# Fitting a nanobody to a phosphoesterase

Arginine makes a complicated partner for a binder, because its tip is charged and donates hydrogen bonds while its long stem can pack like a hydrocarbon. This site on a phosphoesterase presented several arginines, spread over a loop and a helix alongside alanine, leucine and proline. The problem was to decide where a nanobody should offer polar groups and where it should offer nonpolar surface. All structures and binding effects described here were computed, not measured.

Target sequence: MIVAGEWWERQRDASAAVPGLPAATVRAWTASGRVRSVRVGGAVWVSMPDVLAADAQSRRRRRPGRAAPPPGV

Starting nanobody sequence: QVKLQESGGGLVQPGESLTLSCAVSVRGFSIPIMGWYRQAPGKQREMVASIFLSGYLDYLDSVKGRFTVSRDNTKNTVKLQMNSLKPEDTAIYYCNADLFARIRIEDYWGQGTQVTVSS

This is the structural model for those sequences.
Amino acid sequence: MIVAGEWWERQRDASAAVPGLPAATVRAWTASGRVRSVRVGGAVWVSMPDVLAADAQSRRRRRPGRAAPPPGV
Amino acid sequence: QVKLQESGGGLVQPGESLTLSCAVSVRGFSIPIMGWYRQAPGKQREMVASIFLSGYLDYLDSVKGRFTVSRDNTKNTVKLQMNSLKPEDTAIYYCNADLFARIRIEDYWGQGTQVTVSS
Repeated sequence: MIVAGEWWERQRDASAAVPGLPAATVRAWTASGRVRSVRVGGAVWVSMPDVLAADAQSRRRRRPGRAAPPPGV
Repeated sequence: QVKLQESGGGLVQPGESLTLSCAVSVRGFSIPIMGWYRQAPGKQREMVASIFLSGYLDYLDSVKGRFTVSRDNTKNTVKLQMNSLKPEDTAIYYCNADLFARIRIEDYWGQGTQVTVSS
């Protein structure tokens, strides 16, 4: 769902949009404030840009030996 | 056309301070995460500090209490205040930003800035 020009999903549905991301992880990120959230009606909604970024950073930290890109010109 | 421009590296003595700065040239994108990574010769690259658009802060354990990351979302600038520097902090420091475009995250990196703490 798009809210104010940004992609938001129900917290319980967010992990399904990201391969291999446990629902418990999305809940932990929401609780810690890492991922923005709002309550609308009876449901918690999370920012999907935040979820995707947190997941991408987590994957980078788990993959040892990945070097920084070469310096540009 | 995303560019990251780092500044503030140099050679310092143990116990001294440095401030690294990085401006991200981008329009029309959100930047969920900005931060700093470092790599010393012969070592793997490691995350030093990240600051989320939400305000969440994540630090490498060995720099907690000494380093502070901050961001200015109007200027899309991220800074790293490094206090009480030690020789083991010697590394190339890379600015990093995760941009959200359409439906995916794209990570961007600066060229790196050398920080050397004399022993």

Residues are numbered sequentially along each chain, without an antibody numbering scheme. The nanobody's three variable loops, CDR1, CDR2 and CDR3, sit on a scaffold called the framework. Each step made one replacement in the running best, the best design up to that point.

## CDR2 against the target's loop and helix

The first step changed S to K at position 50 in CDR2, where the serine had formed a hydrogen bond with Q57 on the target's helix. Predicted binding deteriorated versus the running best, and serine stayed. The variant could not be placed on the target with confidence. A long, positive lysine may have been hard to accommodate so near the target's R60.

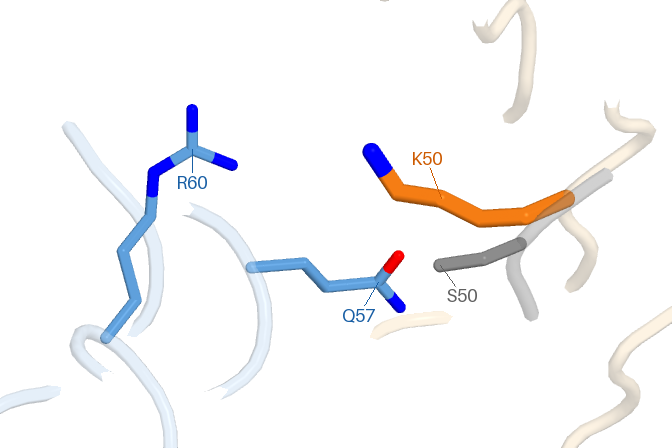
S to K at position 50, with the old side chain in gray, the new one in orange and target residues Q57 and R60 in blue. Only one of the repeated predictions is pictured each time, with dashes for its possible hydrogen bonds; the text goes by what most predictions agree on, which may be fewer bonds.

Next came L to I at position 53, whose leucine had rested against R36 in the target's loop. The predicted effect on binding, judged against the running best, was an improvement, and isoleucine was carried forward. It met the same arginine, while the binder's Q44 lost contact with the target's P64. These contacts did not explain the gain, although isoleucine branches closer to the backbone and may have fitted the local shape better.

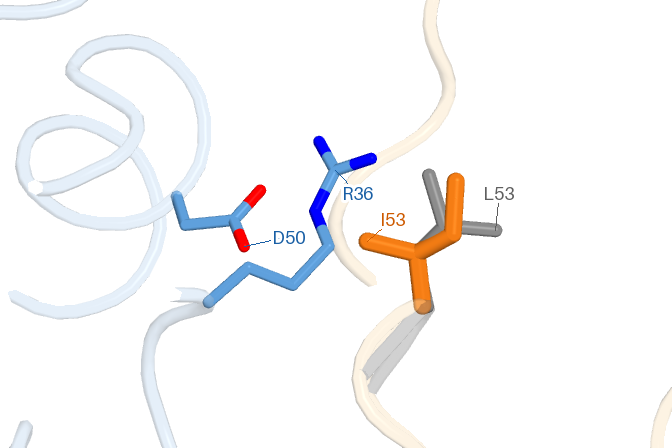
L to I at position 53, shown with target residues R36 and D50.

The replacement of Y to F at position 56 removed a hydroxyl group. The tyrosine had lain against the target's G33 and R34 and hydrogen-bonded to R34. In the prediction, the binder bearing phenylalanine performed about like the running best, so tyrosine remained. The new ring covered the target's S32, G33 and R34, and the binder's D58 gained a salt bridge, a pairing of opposite charges, with R34. The hydroxyl therefore seemed dispensable, or its loss was offset by the new contacts.

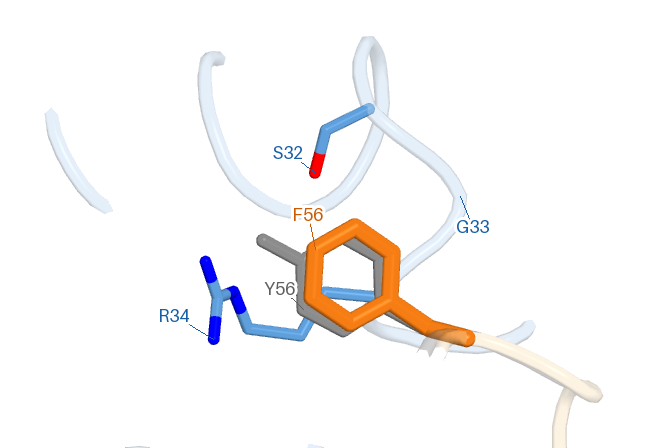
Y to F at position 56, shown with target residues S32, G33 and R34.

The following step made I to N at position 53, exchanging the isoleucine that leaned on the target's R36 for a polar side chain of similar size. With this applied, binding was expected to be reduced, and isoleucine was retained. Asparagine only grazed R36, although the binder's S54 now touched that arginine. Since both leucine and isoleucine had packed there, the position probably favored nonpolar surface over an amide.

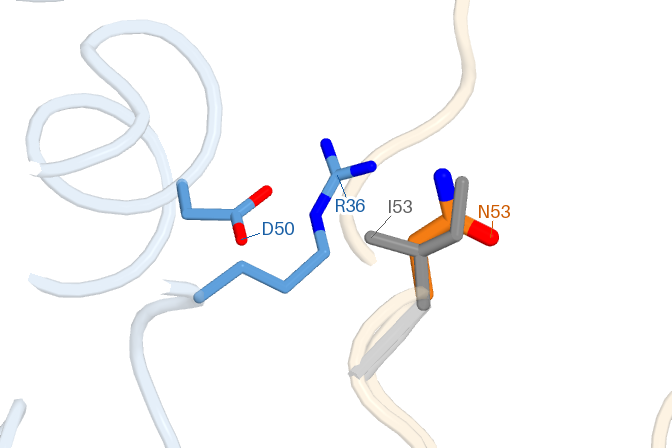
I to N at position 53, beside target residues R36 and D50.

The neighboring binder serine had hydrogen-bonded to the backbone of the target's G33 and R34. After S to E at position 54, the binder was predicted to bind far more loosely, and the replacement was dropped. No reliable pose emerged. An acid can look attractive beside arginines, but a serine so close to the target's backbone probably left little room, and a carboxylate cannot donate a hydrogen bond as a hydroxyl can.

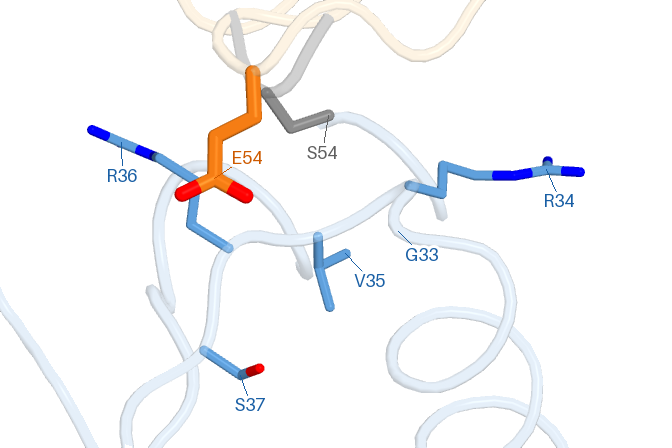
S to E at position 54, laid onto the earlier design's pose, with target residues G33, R34, V35, R36 and S37.

## CDR1 and CDR3 on the helix's nonpolar face

In CDR1, P to Y at position 32 replaced a proline that had nestled against the target's P49 and A53. The computed effect on binding was strongly detrimental, so proline stayed. The modelled complex was too uncertain to show new contacts. Tyrosine may have been too bulky for this spot, and the loop may also have missed the rigidity of proline.

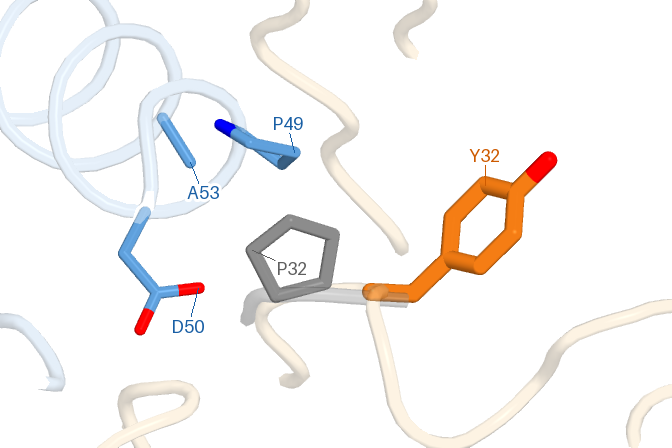
P to Y at position 32, laid onto the earlier design's pose, with target residues P49, D50 and A53.

In CDR3, I to P at position 105 removed an isoleucine that had packed against the target's L52 and A53. Predicted binding deteriorated sharply versus the running best, which kept its isoleucine. The variant had no dependable placement. Proline reaches less far, restricts the backbone and lacks an amide hydrogen, so it could have disturbed both the packing and the shape of the loop.

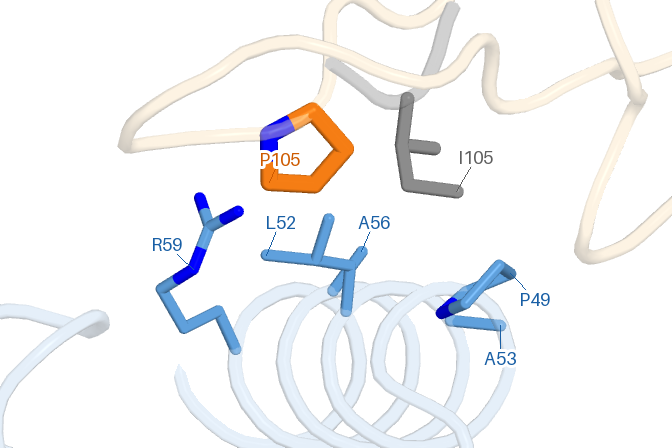
I to P at position 105, shown with target residues P49, L52, A53, A56 and R59.

## CDR2 beside the target's R61 and R34

The step D to N at position 58 neutralized an aspartate that had formed a salt bridge with the target's R61. Judged against the running best, the effect was a large reduction in predicted binding, and aspartate was kept. No trustworthy arrangement of the two proteins was found. Because asparagine has nearly the same shape as aspartate, the lost charge was the likeliest cause.

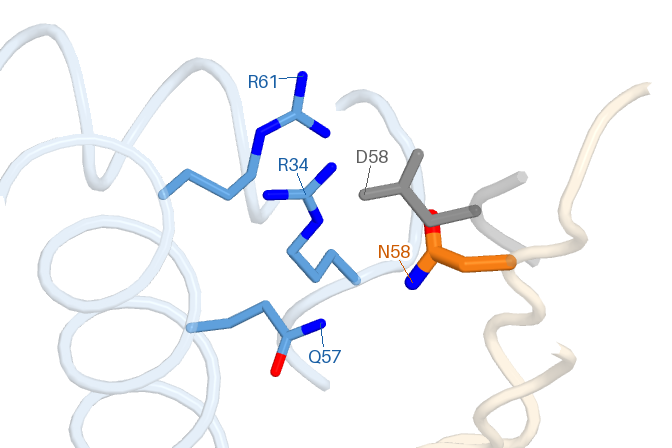
D to N at position 58, shown with target residues R34, Q57 and R61.

Then Y to Q at position 56 put a flexible amide in place of the tyrosine that covered the target's G33 and R34 and hydrogen-bonded to the latter. The binder bearing glutamine was predicted to underperform the running best by a wide margin and was set aside. Its pose was unresolved. Phenylalanine had been tolerated here without a hydroxyl, which suggested that the flat ring mattered more than the capacity to form hydrogen bonds.

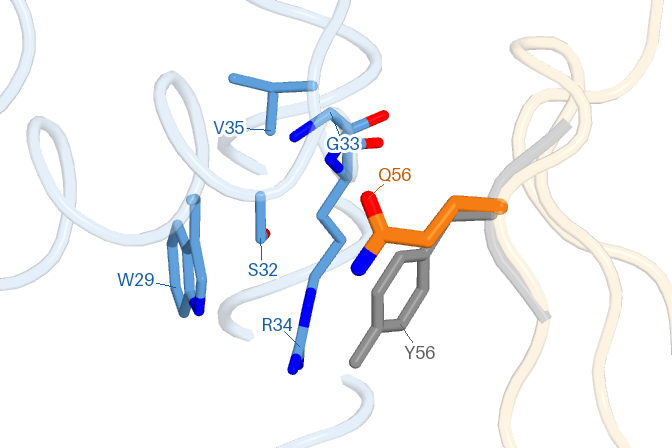
Y to Q at position 56, laid onto the earlier design's pose, with target residues W29, S32, G33, R34 and V35.

## Along the helix and the adjoining loop

In CDR3, F to Y at position 100 added a hydroxyl to a ring that had touched the target's W7, P49 and L52. With this applied, modelled binding was enhanced, and tyrosine joined I53 in the running best. The ring stayed on P49 and L52 but left W7, which the binder's I103 now met. The binder's Y56 also picked up the target's S32. The gain may have come from this redistributed packing, as no hydrogen bond to the target appeared for the hydroxyl.

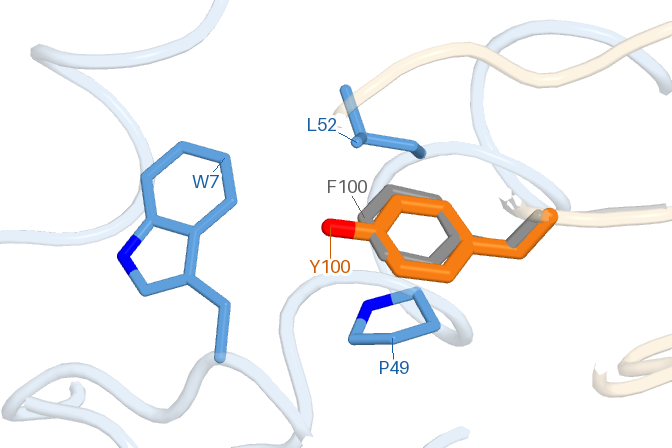
F to Y at position 100, shown with target residues W7, P49 and L52.

Back in CDR1, an isoleucine had spanned the target's A53 and Q57. After I to P at position 33, the binder was expected to bind more loosely, and isoleucine stayed. Proline reached only A53, and the adjacent binder residue P32 lost both the target's P49 and A53. Elsewhere the binder's Y37, D58 and I105 gained contacts with the target's R60, R34 and A56, respectively, but these apparently did not make up for the lost CDR1 packing.

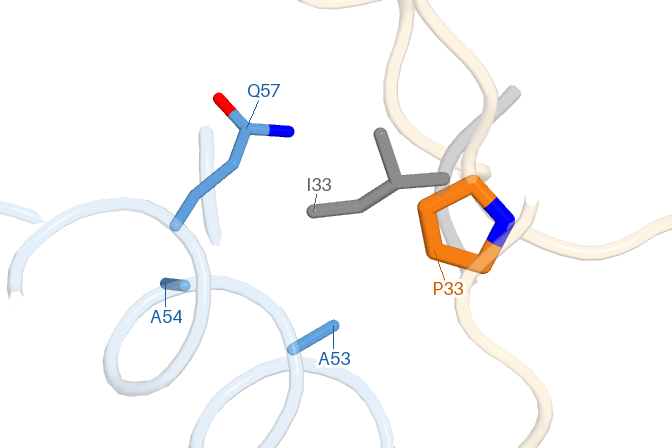
I to P at position 33, beside target residues A53, A54 and Q57.

The replacement of S to D at position 54 put a shorter acid than glutamate where serine bonded to the backbone of the target's G33 and R34. Its predicted effect on binding was severely detrimental, and serine was retained. The variant could not be confidently positioned. With both acids faring badly, glutamate's length alone seemed an insufficient explanation, and the negative charge or the missing hydroxyl became more plausible.

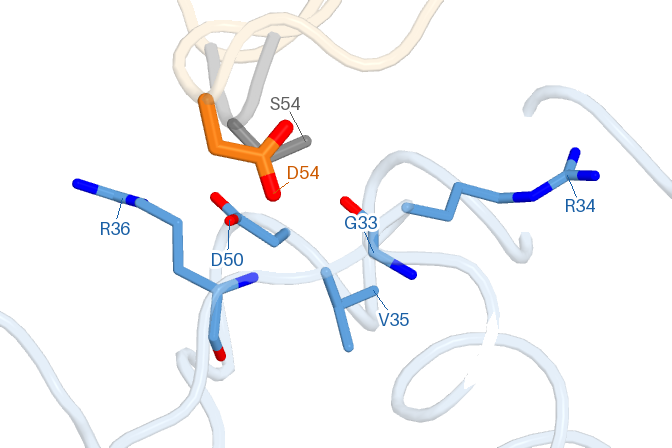
S to D at position 54, laid onto the earlier design's pose, with target residues G33, R34, V35, R36 and D50.

## Around the target's R60, Q57 and R34

In CDR3, D to L at position 98 exchanged an aspartate, salt-bridged to the target's R60, for a hydrocarbon side chain. Predicted binding improved over the running best, and leucine was carried forward. It settled against the target's A53, while R60 found other partners, gaining hydrogen bonds from the binder's Y37 and N96 and packing against Y37. A charged group pays a price for leaving water, so nonpolar contact may have been the better trade once the arginine was otherwise satisfied.

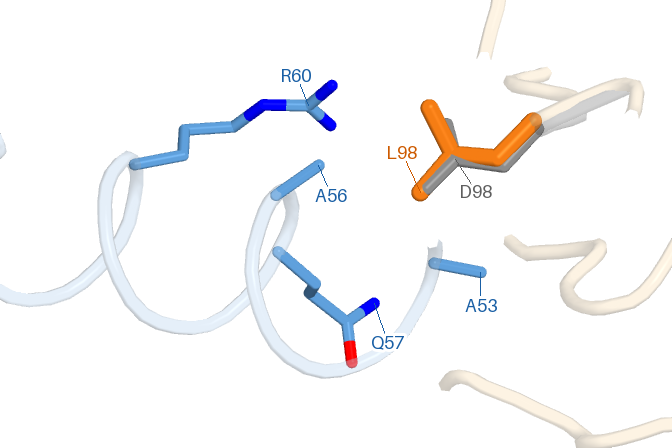
D to L at position 98, shown with target residues A53, A56, Q57 and R60.

Next, F to Y at position 52 altered a CDR2 ring that lay against the target's R34 and A54. The computed effect on binding, judged against the running best, was an improvement, and tyrosine was adopted. It kept both contacts. In the binder's framework, Y37 gained a hydrogen bond to the target's Q57, and W109 lost touch with the target's R60. The ring's own contacts did not explain the result, which may have reflected a small shift across the interface.

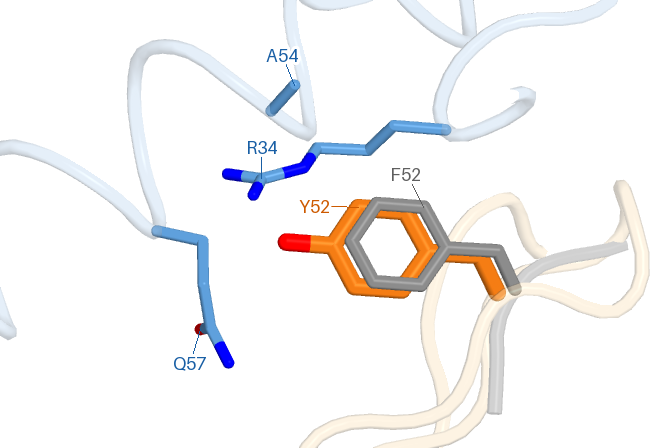
F to Y at position 52, shown with target residues R34, A54 and Q57.

The step S to V at position 50 put a compact nonpolar residue in place of the serine that hydrogen-bonded to the target's Q57. The binder bearing valine was predicted to perform much like the running best, so serine remained. Valine made only glancing contact with Q57. The hydrogen bond thus seemed to contribute little, and lysine's earlier setback more likely arose from its length or charge.

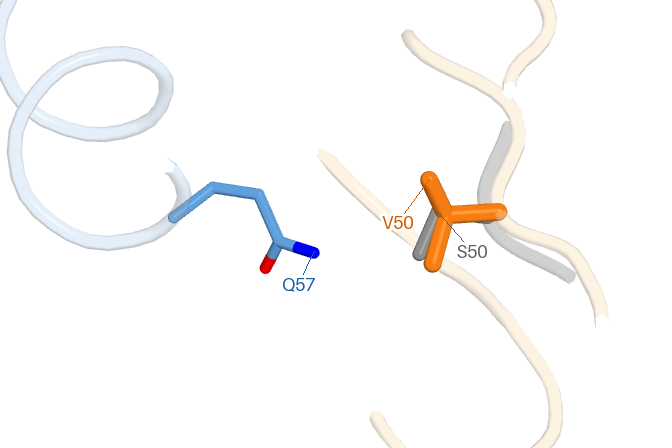
S to V at position 50, beside target residue Q57.

Then Y to R at position 56 introduced a positive charge where tyrosine had packed against the target's G33 and R34 and hydrogen-bonded to R34. With this applied, predicted binding was greatly reduced, and tyrosine stayed. No convincing pose was obtained. As with glutamine, loss of the aromatic ring was the probable cause, perhaps compounded by repulsion from the target's arginine.

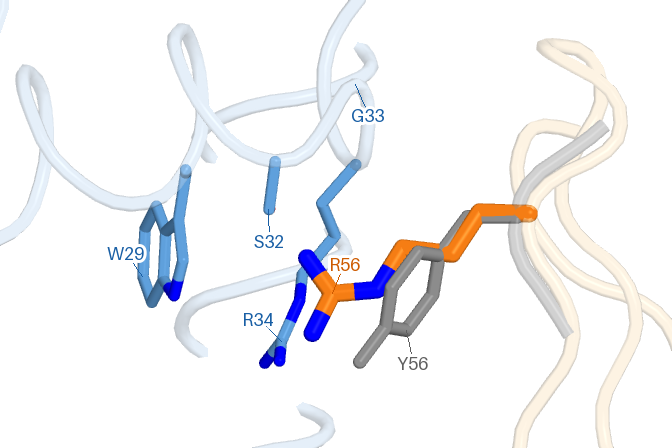
Y to R at position 56, laid onto the earlier design's pose, with target residues W29, S32, G33 and R34.

## The interface as a whole

The overall best design carried L to I at position 53, F to Y at position 100, D to L at position 98 and F to Y at position 52. Its predicted binding was far better than that of the starting nanobody, and its interface was modelled with confidence.

Final nanobody sequence: QVKLQESGGGLVQPGESLTLSCAVSVRGFSIPIMGWYRQAPGKQREMVASIYISGYLDYLDSVKGRFTVSRDNTKNTVKLQMNSLKPEDTAIYYCNALLYARIRIEDYWGQGTQVTVSS

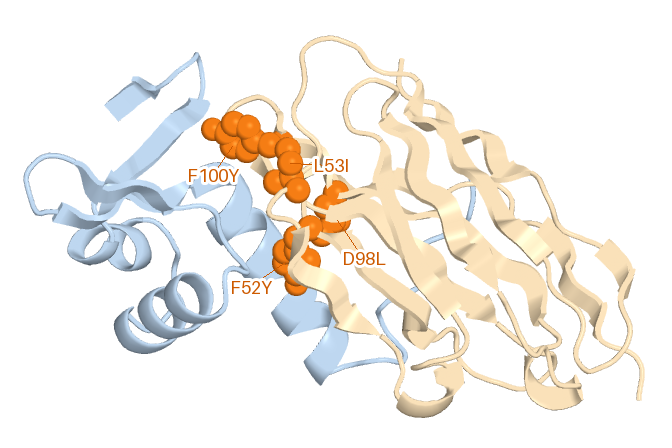
The whole final complex, with the target in pale blue, the binder in pale orange and the side chains that differ from the start as orange spheres.

Against the target's loop from G33 to R36, the predictions favored close packing by CDR2. That meant tyrosine at binder position 52, isoleucine at 53 and an aromatic ring at 56, with serine at 54 to bond to the target's backbone.

On the helix's nonpolar face, they favored the binder's P32, I33, Y100 and I105, while position 50 accepted either serine or valine. The helix's arginines called for different treatment. The target's R61 was best served by a negative charge at binder position 58, whereas leucine was preferred to aspartate at 98. In the final model, the target's R60 lay against that leucine, hydrogen-bonded to the binder's Y37 and N96, and formed a salt bridge with the binder's D107.

The predictions argued against giving the binder an acid at 54, a flexible polar side chain at 56, asparagine at 53 or 58, lysine at 50, a bulky ring at 32, or proline at 33 or 105.